Student: The target is translation initiation factor 1A from Methanocorpusculum labreanum.

Target sequence: MGRIENDNQDVSDDGSIIRVKLPNKRIREQFAQAELMLGSNHIRVRCSDGVTRLGRIKGKIKKRVWIREGDILIVVPWDFQDDKCDIIYRYTTPQVDWLRAHKYL

Starting minibinder: DEAARRARLRRLTLRYFDRIMDYLDREAELGNPARVSQDIREFFRIQDRGDEAAFEAFLRRILN

A model of the two together, with the target as the first chain:
């Protein structure tokens, strides 16, 4: 049985299921890392496609989450401005550990 | 010295940051993607190099 592509999840090595959100490429989501905190709502991010973008923190994440340099994020590049993106998710440290262990990072 | 130069640039950047971001967001929404790309990349280059004179010229151009 092959990998379930829609699920965006893998079973861990110990047999437990860890549900870590993955970027949905169909809606242009990708991984990124916060490089430089430039101000309150905008962050310079290095995206997994190799492009450094000016990220804008969106909506509810803005009010509930403090992003620090080095944090792993999900971003969405703007449709007609590839050098900008929206930051839509910040991973916790355990989630990043899981992503690295499963070779997503 | 270099540390003092970068500190001055950082303070200047913080002073104008929200206006720069408002400009870039508005221009991107108005549909001039090549100009916005150039402005973002120039902003990143200025910050990477610590070039205060280039930053002042940048500000005059985009906030005029």
């Amino acid at each position: 049985m092959g990998r379930i592509e829609n699920d965006n999840q893998d079973v861990s090595d110990d047999g437990s299921i860890i549900r870590v959100k993955l970027p949905n490429k169909r809606i242009r989501e990708q991984f990124a890392q916060a490089e430089l905190m430039l101000g309150s709502n905008h962050i310079r991010v290095r995206c997994s496609d190799g492009v450094t973008r000016l990220g804008r923190i969106k909506g509810k994440i803005k009010k509930r989450v403090w992003i620090r340099e080095g944090d792993i994020l999900i971003v969405v590049p703007w449709d007609f401005q590839d050098d900008k993106c929206d930051i839509i998710y910040r991973y916790t440290t355990p989630q990043v550990d899981w992503l690295r262990a499963h070779k997503y990072l | 010295d270099e540390a003092a130069r970068r500190a001055r640039l950082r303070r200047l950047t913080l002073r104008y940051f929200d206006r720069i971001m408002d400009y870039l967001d508005r221009e991107a929404e108005l549909g001039n993607p090549a100009r916005v790309s150039q402005d973002i990349r120039e902003f990143f280059r200025i910050q990477d190099r610590g070039d205060e004179a280039a930053f002042e010229a940048f500000l005059r151009r985009i906030l005029n």

Tutor: All structures and outcomes here are computed, not measured.

Student: Describe the predicted binding consequence of the binder's Glu29Val + Ile40Met + Phe44Trp variant or two.

Tutor: Steep decline. Originally, binder Glu29 rests on target Trp78, Ile40 on target Leu54, Asp83 and Lys84, and Phe44 on target Arg44, Thr52, Arg53 and Leu54. The variant cannot be placed reliably. The new residues at 40 and 44 may spoil a close fit, but no single change can be blamed.

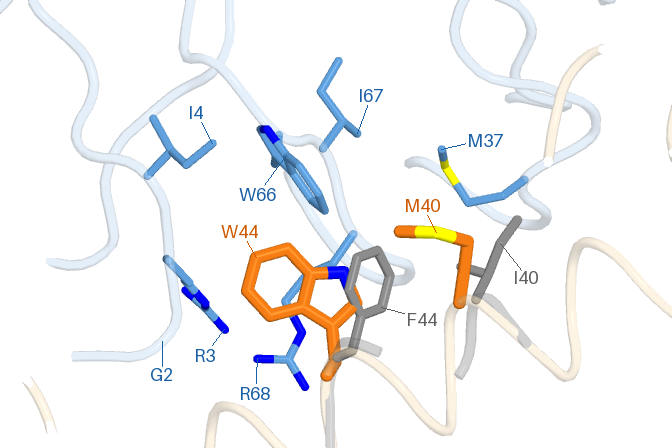
Phe44Trp and Ile40Met near target Met37, Trp66 and Arg68, with the old binder overlaid on the new pose, old side chains gray, new ones orange and target residues blue. Each close-up shows one of several predicted models, with close polar atoms joined by dashes; the text follows the consensus of the predictions, so the two can differ.

Student: If Pro33Tyr + Ile40Tyr + Phe44Gln were adopted, would it be worth keeping?

Tutor: No, predicted binding declines sharply, again without a dependable pose. Binder Pro33 originally makes a backbone hydrogen bond with target Gln81, while Ile40 and Phe44 cover target Leu54. Bulky tyrosine and polar glutamine plausibly suit that hydrophobic spot poorly.

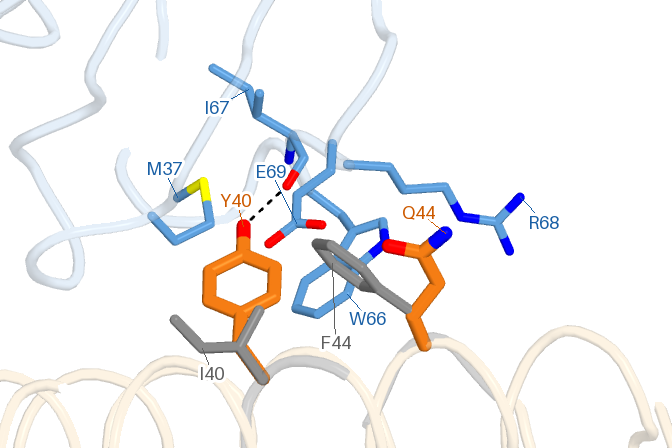
Phe44Gln and Ile40Tyr near target Met37, Trp66 and Glu69, with the old binder overlaid on the new pose.

Student: Is the Phe17Leu variant a stronger binder than the running best, still the starting design?

Tutor: Yes, it is predicted to be stronger, and becomes the running best. Phenylalanine lies against target Leu38, Gly39 and His42; leucine keeps only Gly39, and binder Ala28 loses target Lys84. These losses don't explain the gain.

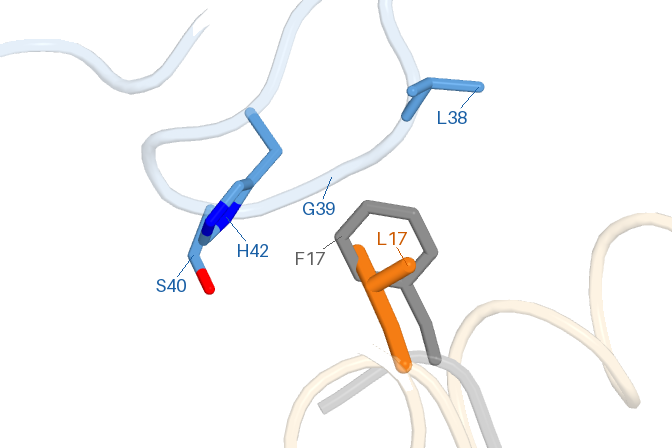
Phe17Leu beside target Leu38, Gly39, Ser40 and His42.

Student: Would Pro33Tyr strengthen how the binder grips the target?

Tutor: No, modelled binding stays roughly where it was, so proline remains. Tyrosine preserves the backbone hydrogen bond with target Gln81 and adds packing against target Phe80. Binder Arg10 gains a hydrogen bond to the target's Met37 backbone, while binder Ala28 leaves Gln81. The extra aromatic contact brings no net benefit.

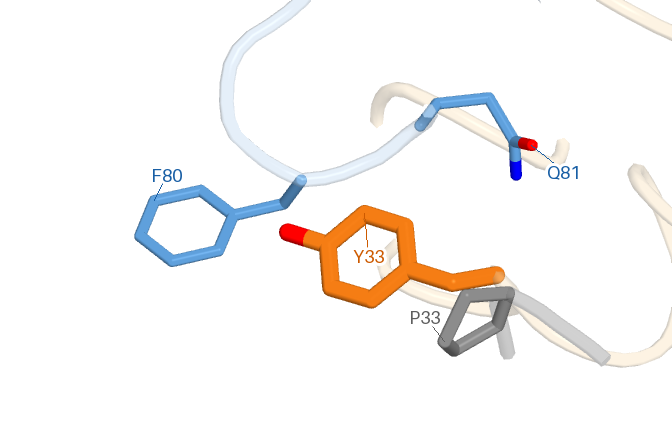
Pro33Tyr beside target Phe80 and Gln81.

Student: What happens to binding if we go with Leu17Phe + Ser37Arg + Ala53Glu?

Tutor: Little is predicted to happen, and the running best stands. Phenylalanine spreads from target Gly39 onto Leu38, Ser40 and His42. Arginine trades serine's hydrogen bonds with target Gln81 and Asp83 for a salt bridge to Asp83. Binder position 53 has no lasting contact either way. Binder Phe43 and Phe44 lose target Leu38 and Thr52 respectively, so gains and losses may cancel.

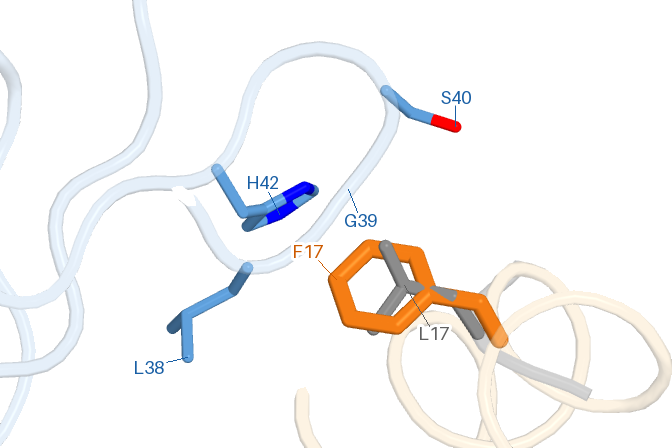
Leu17Phe beside target Leu38, Gly39, Ser40 and His42.

Student: Up, down, or flat: how does Val36Gln affect predicted binding?

Tutor: Down. Valine's packing against target Gln81 becomes a hydrogen bond. The binder's first helix also rearranges its contacts: Leu17 loses target Gly39, and Met21 swaps target Leu54 for Leu38. Perhaps the new bond doesn't repay the cost of pulling a polar amide out of water.

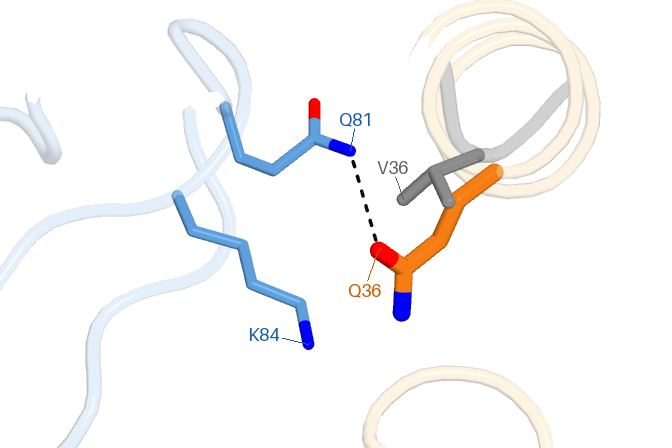
Val36Gln beside target Gln81 and Lys84.

Student: Describe the expected binding consequence of Leu14Ala + Leu17Gly.

Tutor: None. Binder position 14 gives up a glancing contact with target Leu38 and Gly39, and position 17, formerly seated on Gly39, now just grazes both. New contacts may compensate: binder Thr13 meets target Leu38, and binder Arg10 reaches target Leu36 and Glu69. Neither leucine seems essential, though both stay.

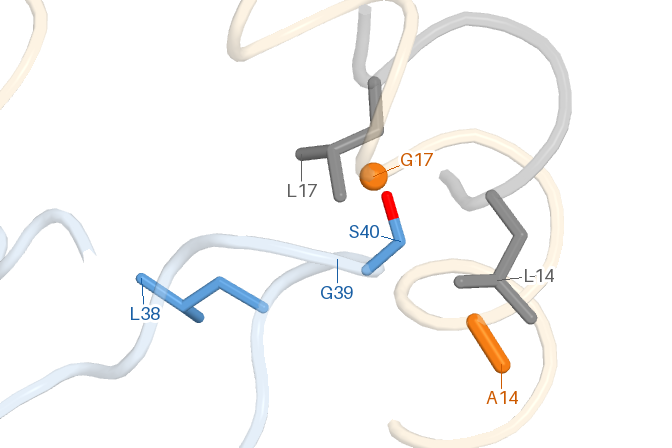
Leu17Gly and Leu14Ala beside target Leu38, Gly39 and Ser40.

Student: Would Arg10Gln + Pro33Tyr + Phe44Leu be worth keeping for binding purposes?

Tutor: No, computed binding falls a long way, and the pose becomes uncertain. Pro33Tyr alone is neutral, which points toward the other changes. Binder Arg10 has no consistent contact in the running best, whereas Phe44 spans four residues on the target's strands. Leucine may be too small to replace that ring, though this step doesn't isolate it.

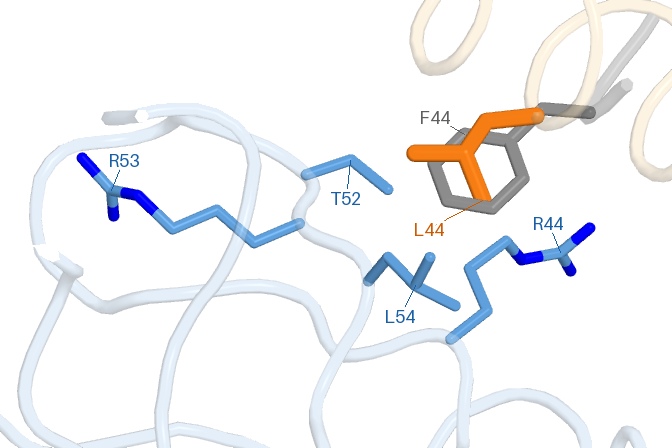
Phe44Leu with target Arg44, Thr52, Arg53 and Leu54.

Student: Is Leu17Phe + Pro33Arg a stronger binder than the running best?

Tutor: No, it is predicted to be equivalent and isn't kept. Phenylalanine regains target Leu38 and His42. Arginine replaces the backbone bond to target Gln81 with packing against target Phe80 and a hydrogen bond to its backbone. Again, broader contact brings no advantage.

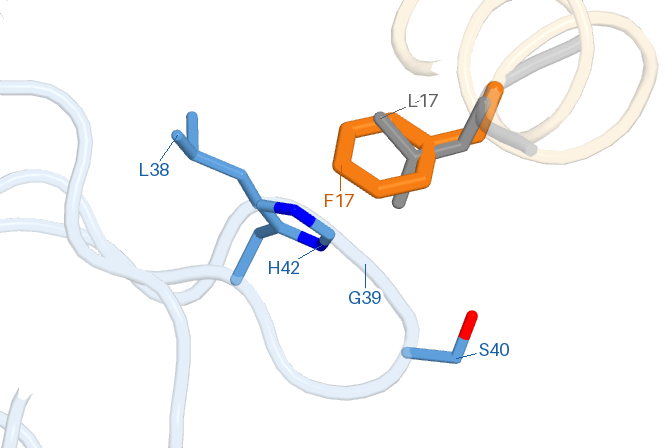
Leu17Phe with target Leu38, Gly39, Ser40 and His42.

Student: Would Ser37Arg alone strengthen the grip?

Tutor: No, expected binding hardly moves, so serine stays. Its hydrogen bonds to target Gln81 and Asp83 give way to packing and a salt bridge with Asp83, while binder Arg10 bonds to the target backbone at Met37 and Leu38. The acidic Asp83 seems to accept either a hydroxyl or a positive partner.

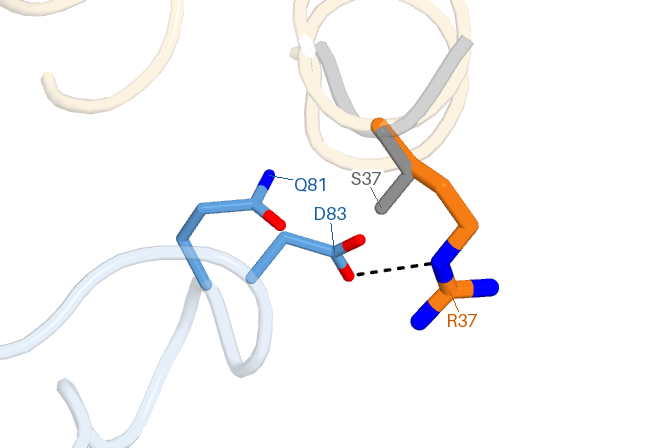
Ser37Arg beside target Gln81 and Asp83.

Student: What happens to binding with Pro33Arg + Arg49Ser?

Tutor: It improves in the prediction, making this the running best. Arginine at 33 retains the backbone bond with target Gln81, and neither residue at 49 holds a steady contact. Binder Gln47 gains packing against target Leu36, while binder Ser37 loses its bond to Gln81. The benefit may be indirect, and neither change can take sole credit.

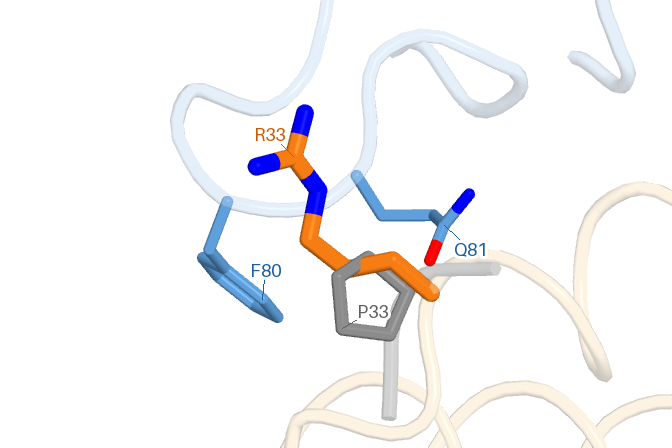
Pro33Arg beside target Phe80 and Gln81.

Student: Up, down, or flat: how does Arg10Gln + Ala28Arg affect modelled binding?

Tutor: Far down. Binder position 10, previously without a steady partner, bonds to the target's Met37 backbone. Where alanine touches only target Gln81, arginine adds Trp78 and the Asp79 backbone. These gains don't explain the drop. A positive charge near target Lys84 might be unwelcome, or losing Arg10 might matter.

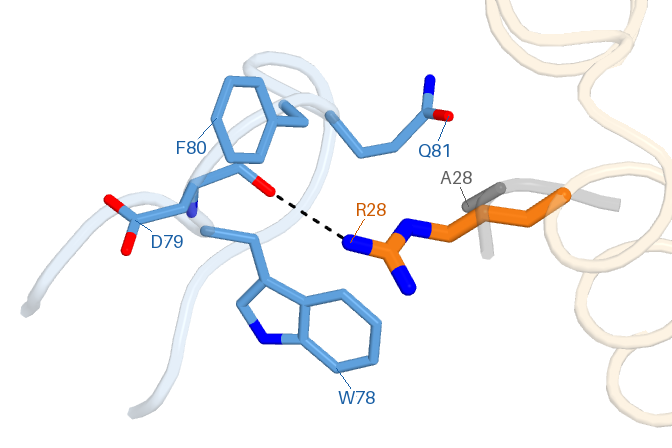
Ala28Arg beside target Trp78, Asp79, Phe80 and Gln81.

Student: What is the predicted binding consequence of Arg10Gln + Ala28Gln + Glu29Ala?

Tutor: Decline. Binder Gln28 extends beyond target Gln81 to Trp78 and Phe80, and hydrogen-bonds to Lys84. Binder Gln10 just brushes target Leu36 and Met37, and position 29 has no stable contact before or after. Arg10Gln is shared with the previous step, making it a suspect, but the contacts show no clear cause.

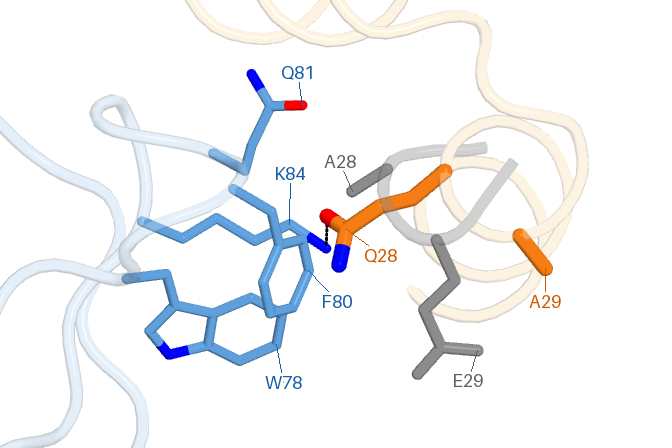
Ala28Gln and Glu29Ala with target Trp78, Phe80, Gln81 and Lys84.

Student: If Ala28Gln + Arg33Pro + Gln47Ile were adopted, would it be worth keeping?

Tutor: Yes, predicted binding improves, and all three are kept. Binder Gln28 still lies against target Gln81, adding hydrogen bonds to it and to the Phe80 backbone. The restored proline keeps the backbone bond with Gln81, and binder Ser37 regains its own bond there. Isoleucine, like glutamine before it, touches target Leu36 and is plausibly a better hydrophobic match. Their separate contributions are unknown.

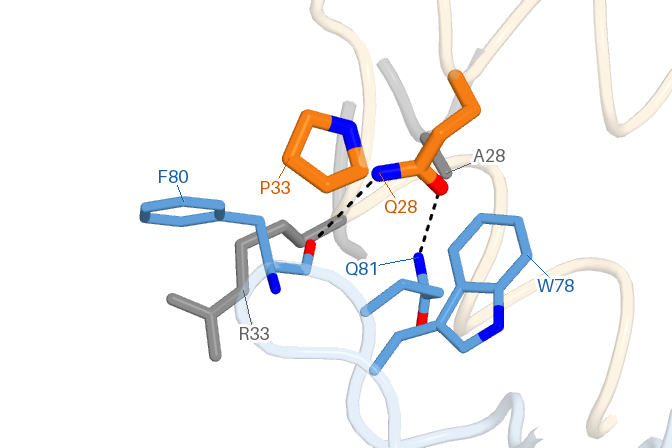
Ala28Gln and Arg33Pro beside target Trp78, Phe80 and Gln81.

Student: Which design is best overall?

Tutor: This one, carrying Phe17Leu + Ala28Gln + Gln47Ile + Arg49Ser, is predicted to bind far better than the start: DEAARRARLRRLTLRYLDRIMDYLDREQELGNPARVSQDIREFFRIIDSGDEAAFEAFLRRILN

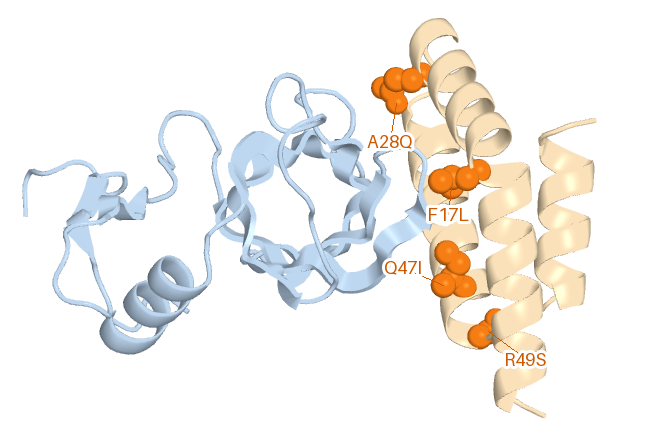
The final complex, with the target pale blue, the binder pale orange and side chains that differ from the start as orange spheres.

Student: What does this target want from a binder?

Tutor: The predictions favor hydrophobic cover for its strands: binder Met21, Ile40 and Phe44 around target Leu54, Leu17 and Phe43 on target Leu38, and Ile47 on target Leu36. Around these, binder Asp25, Arg41 and Asp48 form salt bridges with target Lys84, Asp83 and Arg44 respectively, though no step tests them.

At the target's Gln81 loop, they favor nonpolar Val36 alongside hydrogen bonds from Gln28 and Ser37, while binder positions 17, 33 and 37 tolerate some variety. They disfavor glutamine at 36 and every combination that replaces Ile40, Phe44 or Arg10, although none of those three is changed alone. Extra contacts by themselves are a poor guide to predicted binding.